# Side-chain swaps in a nanobody against an archaeal thioredoxin

The target was an archaeal thioredoxin: MLKRTSKSEQENRVEYPDSPVYVNDSTLEETVRKYPLLLVDFYADWCAPCKMVAPVLEEIVRRDLHGKLVVAKINVDENSKSAMKYQAMSIPTMIIFKNGQIVERIVGALPKSAILSKIRRYL

The starting nanobody, numbered sequentially along its chain, was: DVQLVESGGGVVQPGGSLRLSCVASGYLSSFYYIGWYRQAPGKEREKVAHILNDGDTNYADSAKGRFTISRDESKNTVYLQMNSLRPEDTAAYYCRAVYLGSFELYWGQGTLVTVSS

The predicted pose of the binder on its target:
Amino acid sequence: MLKRTSKSEQENRVEYPDSPVYVNDSTLEETVRKYPLLLVDFYADWCAPCKMVAPVLEEIVRRDLHGKLVVAKINVDENSKSAMKYQAMSIPTMIIFKNGQIVERIVGALPKSAILSKIRRYL
Amino acid sequence: DVQLVESGGGVVQPGGSLRLSCVASGYLSSFYYIGWYRQAPGKEREKVAHILNDGDTNYADSAKGRFTISRDESKNTVYLQMNSLRPEDTAAYYCRAVYLGSFELYWGQGTLVTVSS
């Protein structure tokens, strides 16, 4: 029987997050490379439809697609370089990356079932 | 479509005042959000103030008590009144508008404010 690492702190960490992670202009690219399936949510604190989508994404990452999807959130007021680079011309804009490549764009607030349907195409 | 034209920038002494104007090519009622942002040389663009279509306003900590955002529907214009200006307020100031409903985002081309002796 192979002995695993004795560092209990690392053994207690979840490999996949159970809630959205927050990124910025300097961390977005590495996050896109890190996870096989990533949804990036471009939002702003004042955006009412963004606030409607936020709990839906939290539920998807925690329950429906836990361990299969990572959600990253990026605030367009504080991260204009990424918003320009990925042409987030309206909010919310969600971009699905598979293996570092854009495979889907979701513009505007959609119901949970519609968002899930789009993500599941790439599992 | 949407064109946003900022004006009112210039050179002013510390403690002075300027009023910036942002004129939209469409009606102000078409926008949910209009905000003023600034970008100092070598720094990231940051929000200064915004006004929503219901008149609700918000200010960055650096602007509170000194700057006032307002709108004039008859002139299709949003203003930023800047008082008690400091050298650190030196920046290009940009207007940003967001459409009601679609939440499409637009930038103006900016107006330069220089606060120096």
């Amino acid at each position: 029987m192979l002995k695993r690492t004795s560092k209990s702190e690392q053994e207690n960490r979840v490999e996949y997050p159970d809630s959205p992670v927050y990124v910025n202009d300097s961390t977005l690219e590495e996050t896109v490379r890190k996870y096989p399936l990533l949804l990036v949510d471009f939002y702003a604190d004042w955006c009412a439809p963004c606030k409607m989508v936020a709990p839906v994404l939290e539920e998807i990452v925690r329950r429906d697609l836990h361990g299969k999807l990572v959600v990253a959130k990026i605030n367009v007021d504080e991260n204009s370089k990424s918003a320009m680079k990925y042409q987030a011309m309206s909010i919310p804009t969600m971009i699905i990356f598979k293996n570092g490549q854009i495979v889907e764009r979701i513009v505007g607030a959609l119901p949970k079932s519609a968002i899930l349907s789009k993500i599941r195409r790439y599992l | 479509d949407v064109q946003l034209v900022e004006s009112g920038g210039g050179v002013v002494q510390p403690g002075g005042s300027l009023r910036l104007s942002c004129v939209a090519s469409g009606y102000l009622s078409s926008f949910y959000y209009i905000g003023w942002y600034r970008q100092a040389p070598g720094k990231e663009r940051e929000k200064v103030a915004h006004i929503l279509n219901d008149g609700d306003t918000n200010y960055a900590d650096s602007a509170k008590g000194r700057f006032t955002i307002s709108r004039d529907e008859s002139k299709n214009t949003v203003y930023l009144q800047m008082n008690s200006l400091r050298p650190e307020d030196t920046a290009a100031y940009y207007c940003r508008a967001v459409y009601l409903g679609s939440f499409e985002l637009y930038w103006g081309q900016g107006t330069l404010v220089t606060v120096s002796s």

All structures and binding effects described here were predicted by computation, and none was measured in a lab.

## Step 1: F103Y

In the binder's CDR3, F103 rested against target W46, C47, P49 and I91, and shared a backbone hydrogen bond with I91. Swapping it for tyrosine was predicted to impair binding, so the starting design stayed.

No reliable pose emerged to explain the loss. Tyrosine only adds a hydroxyl, which may have been awkward to accommodate in the interface as it then stood.

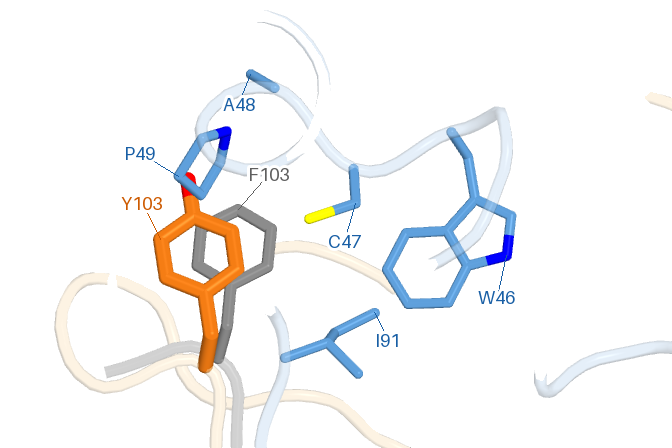
F103Y beside target W46, C47, P49 and I91, with the old side chain gray, the new one orange and target residues blue. Here and below, any dashes link polar atoms that lie close in one sampled model; a bond that most other predictions lack is treated as absent in the text.

## Step 2: Y33W and R96K

This step changed binder Y33 in CDR1, which leaned on target W46, and binder R96 in CDR3, which formed a salt bridge with target D77. The modelled interaction got much weaker, and both swaps were dropped.

The variant could not be placed with confidence. A bulkier ring might have crowded W46, or the shorter lysine might have reached D77 poorly, but the effects could not be separated.

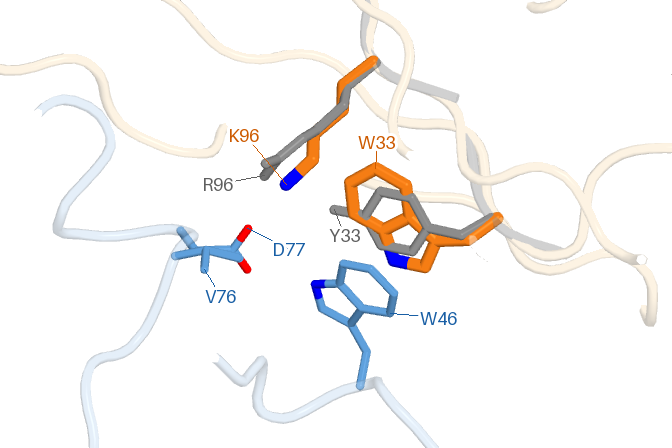
Y33W and R96K laid onto the earlier design's pose, near target W46, V76 and D77.

## Step 3: R96Y

Binder R96, the partner of target D77, was next changed alone, to tyrosine. This was predicted to diminish binding sharply, and arginine stayed.

There was no dependable pose. Tyrosine can donate a hydrogen bond but has no positive charge, so losing the salt bridge was a likely cause.

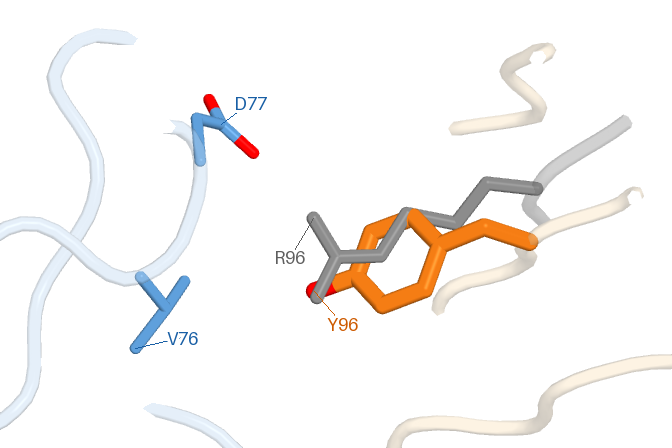
R96Y with target V76 and D77.

## Step 4: S102R

S102 in the binder's CDR3 only grazed target S90 and I91. With arginine there, the modelled interaction got weaker, and the swap was set aside.

The binding geometry was uncertain, so contacts offered no explanation. Possibly a small residue suited this part of the loop better than a long, charged one.

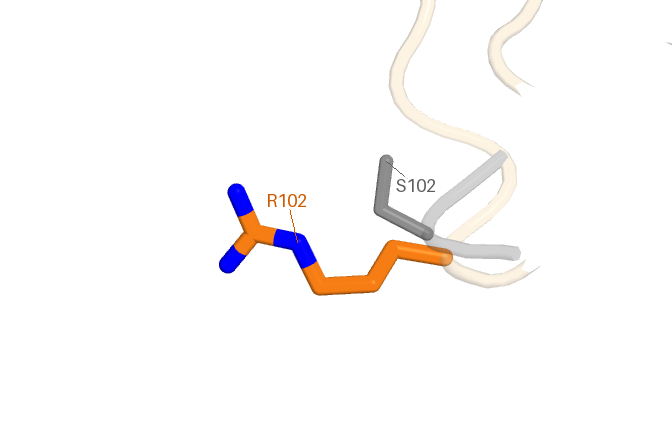
S102R, with no target residue near enough to be drawn.

## Step 5: F103Y and L105F

The tyrosine swap at binder F103, beside target W46, C47, P49 and I91, was now paired with L105F. Binder L105, also in CDR3, touched target W46, M89, S90 and I91 and made a backbone hydrogen bond with M89. Together the swaps were predicted to improve binding, giving a new best design so far.

Y103 kept the contacts of F103. F105 held on to M89, S90, I91 and the backbone bond, while trading W46 for target V76. Elsewhere, binder W107 settled against target M84, and binder Y37 lost its hydrogen bond to target D77.

Since F103Y alone had been unfavorable, L105F made the difference in this pairing, perhaps because its ring filled the space toward V76 better. Whether tyrosine helped once F105 was present remained untested.

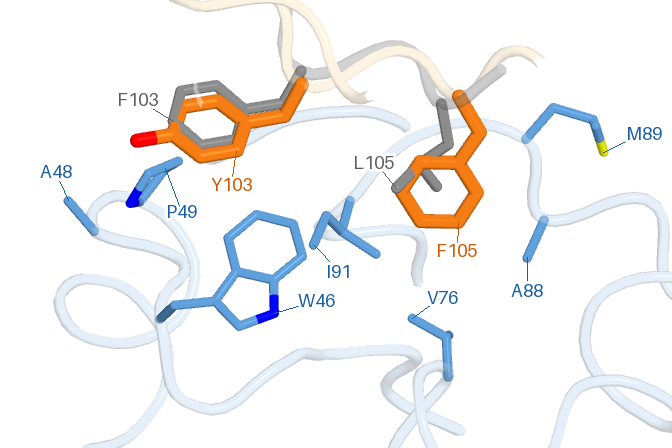
F103Y and L105F among target W46, P49, V76, M89 and I91.

## Step 6: E104D

Between those two rings, binder E104 lay against target S90. Shortening it to aspartate was predicted to impair binding relative to the best design so far, so glutamate was retained.

D104 only brushed target M89 and S90. Binder Y37 regained its hydrogen bond to target D77, while binder W107 left target M84. With the charge unchanged, the shorter reach was the likely problem.

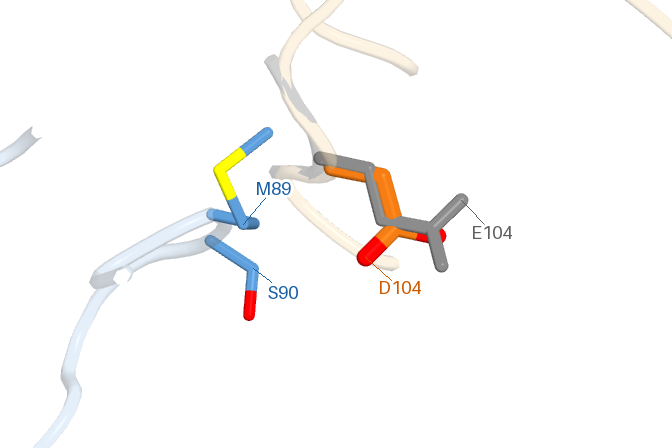
E104D next to target M89 and S90.

## Step 7: F105N

Binder F105, which contacted target V76, M89, S90 and I91 and bonded to the M89 backbone, was replaced by asparagine. The modelled interaction became far weaker, and F105 stayed.

No trustworthy pose was found. Leucine and phenylalanine had both offered this largely nonpolar patch a hydrophobic surface, which a small polar amide probably could not replace.

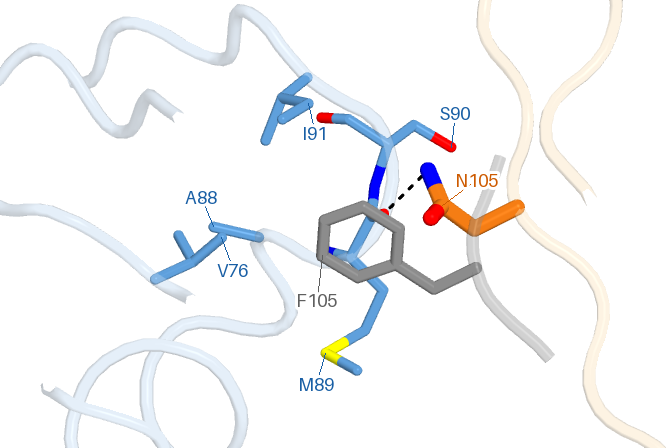
F105N with target V76, A88, M89, S90 and I91.

## Step 8: Y32S and R96W

In CDR1, binder Y32 lay against target W46 and hydrogen-bonded to its backbone. It became serine, while binder R96, paired with target D77, became tryptophan. The combination was predicted to diminish binding greatly and was discarded.

The pose was unresolved. Removing the charge at 96 could have been enough, judging by step 3, so this said little about serine at 32.

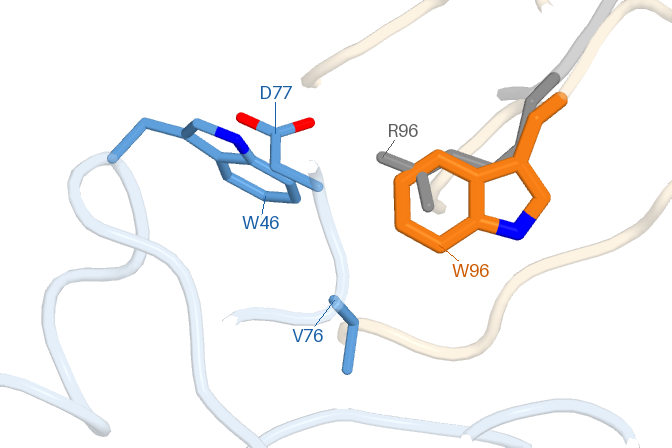
R96W near target W46, V76 and D77.

## Step 9: Y103I

Isoleucine replaced binder Y103, which sat against target W46, C47, P49 and I91. A large loss of binding was predicted, and tyrosine remained.

The model gave no firm placement. Isoleucine is hydrophobic but branches right beside the backbone, so it may have covered the patch poorly or disturbed the backbone hydrogen bond to I91.

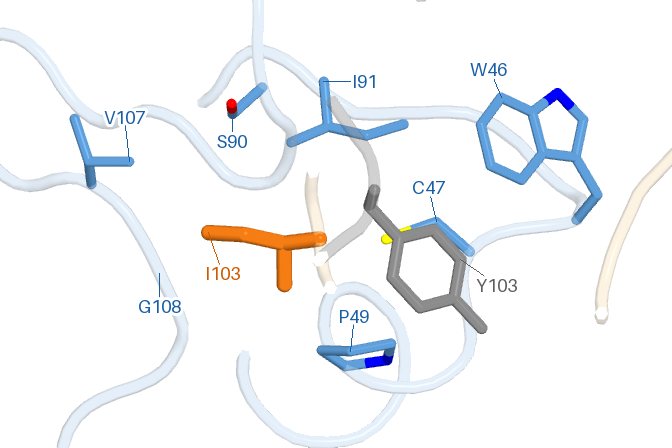
Y103I among target W46, C47, P49, S90 and I91.

## Step 10: R96Y

Tyrosine was tried again at binder R96, still salt-bridged to target D77, this time with Y103 and F105 present. The swap was predicted to impair binding severely and was not kept.

Once more the pose was uncertain. The revised CDR3 packing apparently could not make up for the missing charge pair.

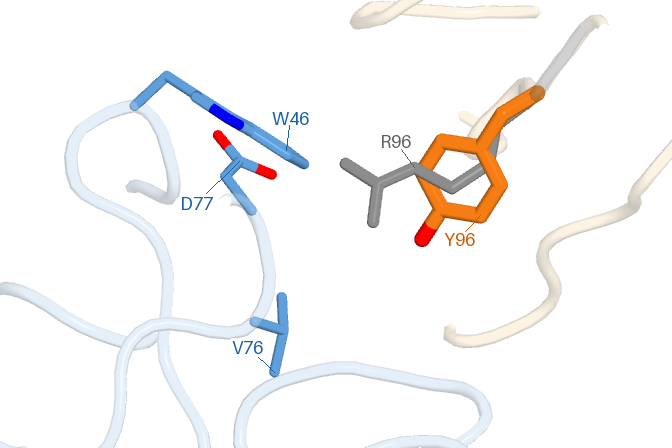
R96Y laid onto the earlier design's pose, with target W46, V76 and D77.

## Step 11: Y103M

Binder Y103, in contact with target W46, C47, P49 and I91, was changed to methionine. The modelled interaction got weaker, though less so than with isoleucine, and the best design so far stood.

M103 still touched W46, C47 and P49 and kept the backbone bond to I91, but no longer packed against that residue. Binder Y37 gained a hydrogen bond and binder K47 a salt bridge, both to target D77, while binder W107 lost target M84. A flexible, unbranched chain seemed able to do only part of the ring's job.

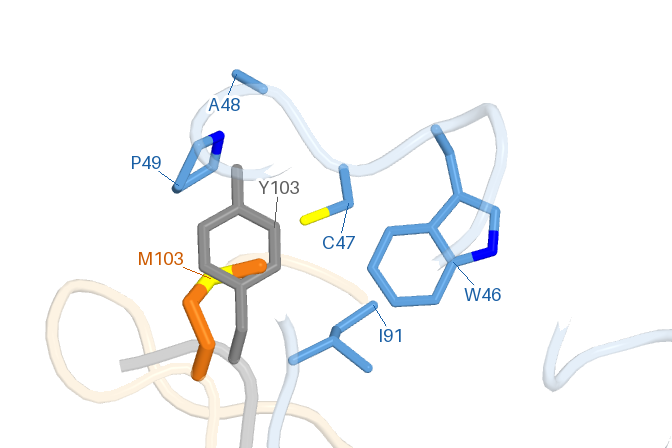
Y103M beside target W46, C47, P49 and I91.

## Step 12: R96H

Histidine took the place of binder R96 opposite target D77. This was predicted to diminish binding steeply, so arginine was kept.

No convincing pose resulted. Histidine is shorter and mostly uncharged at neutral pH, which probably made it a poor partner for the aspartate.

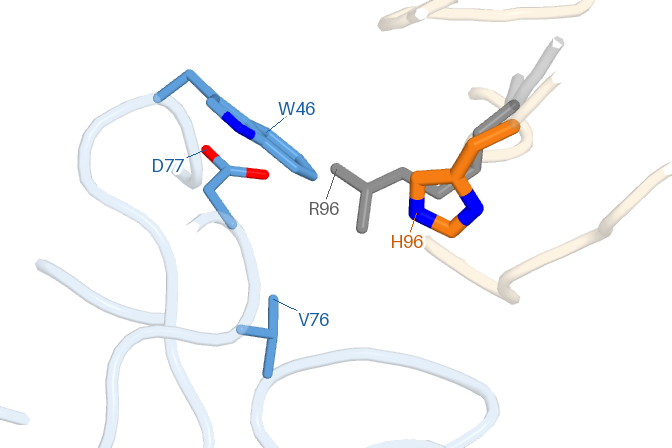
R96H with target W46, V76 and D77.

## Step 13: Y103V

Valine was tried at binder Y103, the ring covering target W46, C47, P49 and I91. The modelled interaction weakened greatly, and the swap was dropped.

Although the variant could not be placed reliably, its result echoed isoleucine. Both beta-branched residues fared worse than methionine, suggesting that shape and reach mattered here beyond hydrophobicity.

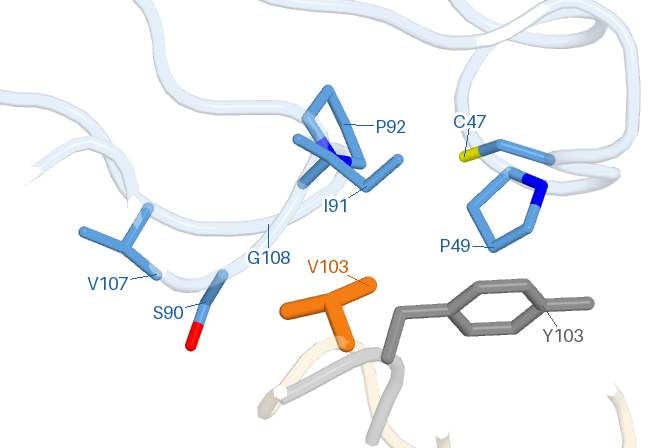
Y103V near target C47, P49, S90, I91 and P92.

## Step 14: V98P

V98 in the binder's CDR3 touched target W46. Proline at this position was predicted to impair binding heavily and was not carried forward.

The complex had no well-defined pose. Proline removes a backbone NH and restricts the chain's angles, so it may have distorted the loop that presented binder residues 103 to 105.

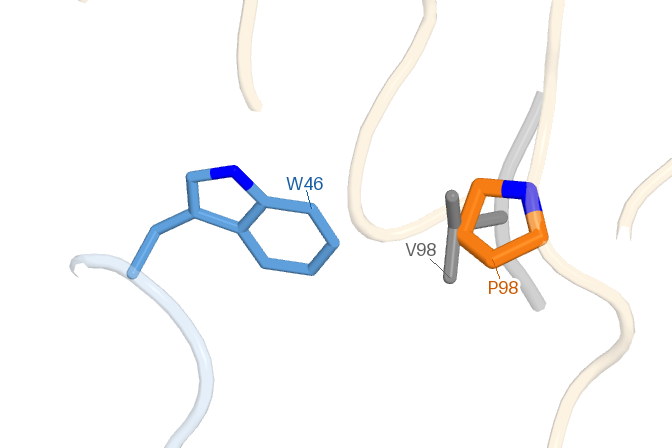
V98P laid onto the earlier design's pose, beside target W46.

## Step 15: V98T

The same binder valine, against target W46, was changed to threonine, which has a similar shape with a hydroxyl in place of one methyl. This was predicted to boost binding, and T98 joined the best design so far.

T98 still contacted W46. Binder Y37 gained a hydrogen bond to the backbone of target D77, and binder W107 lost its contact with target M84. Threonine may have preserved the fit while allowing a small shift of the interface, but the contacts did not clearly explain the gain.

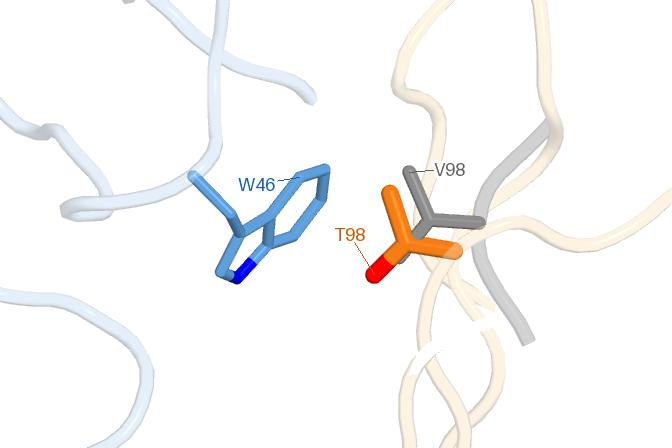
V98T beside target W46.

## Step 16: T98A

Binder T98, resting on target W46, was trimmed to alanine. The modelled interaction got weaker, so threonine stayed.

A98 hardly reached W46. Binder R96 lost its salt bridge to target D77, which instead took a hydrogen bond from binder Y33, and binder F105 traded target S90 for W46. The bulk at 98 therefore seemed to support both its own contact and the arrangement of its neighbors.

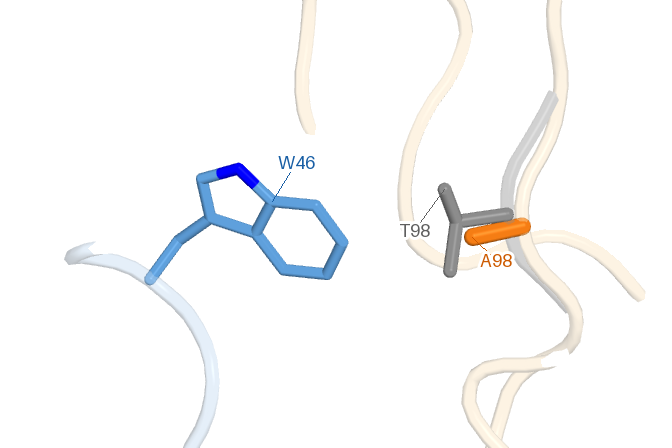
T98A beside target W46.

## Step 17: Y32V

Binder Y32, which by now leaned on target W46 without the earlier hydrogen bond, was swapped for valine. The change was predicted to improve binding and was kept.

V32 also lay against W46, so the contacts alone gave no reason for the gain. Perhaps a compact hydrophobic group fitted more easily once the tyrosine was no longer bonding to the target.

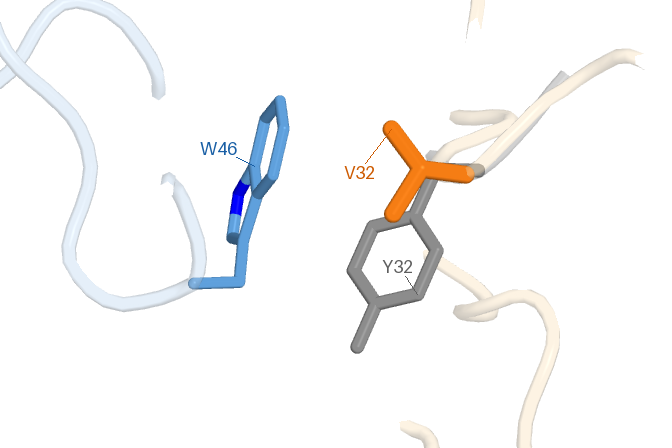
Y32V beside target W46.

## The final design: Y32V, V98T, F103Y and L105F

The best design overall was: DVQLVESGGGVVQPGGSLRLSCVASGYLSSFVYIGWYRQAPGKEREKVAHILNDGDTNYADSAKGRFTISRDESKNTVYLQMNSLRPEDTAAYYCRATYLGSYEFYWGQGTLVTVSS

It was predicted to bind far better than the start, and its interface was modelled with confidence. Binder V32, Y33, L52, T98 and Y103 surrounded target W46, while binder residues 103 to 105 ran along target M89 to I91. Binder R96 paired with target D77, which Y33 also touched. From the binder's framework, E44 contacted target K81, R45 lay against target M84, and K47 formed a salt bridge with target E78.

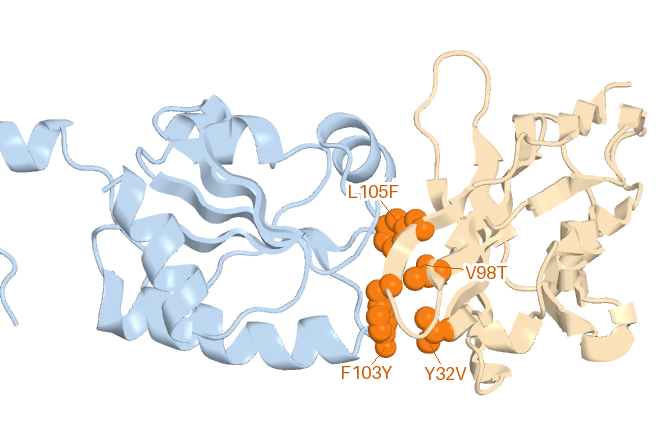
The whole final complex, with the target pale blue, the binder pale orange and the side chains changed from the start as orange spheres.

## What this target wants from a binder

The predictions favored aromatic rings at binder positions 103 and 105, on a backbone hydrogen-bonded to target I91 and M89. Tyrosine at 103 was favored only together with phenylalanine at 105. They also favored arginine at 96, facing target D77. Every variant that replaced it fared far worse, although lysine and tryptophan were tried only alongside another swap.

Around target W46, the preferred binder residues were compact but large enough to make contact: valine at 32 and threonine at 98. Glutamate at 104 suited target S90 better than aspartate did.

The predictions argued against neutral replacements at 96, nonaromatic and especially beta-branched residues at 103, a small polar residue at 105, proline or alanine at 98, and arginine at 102.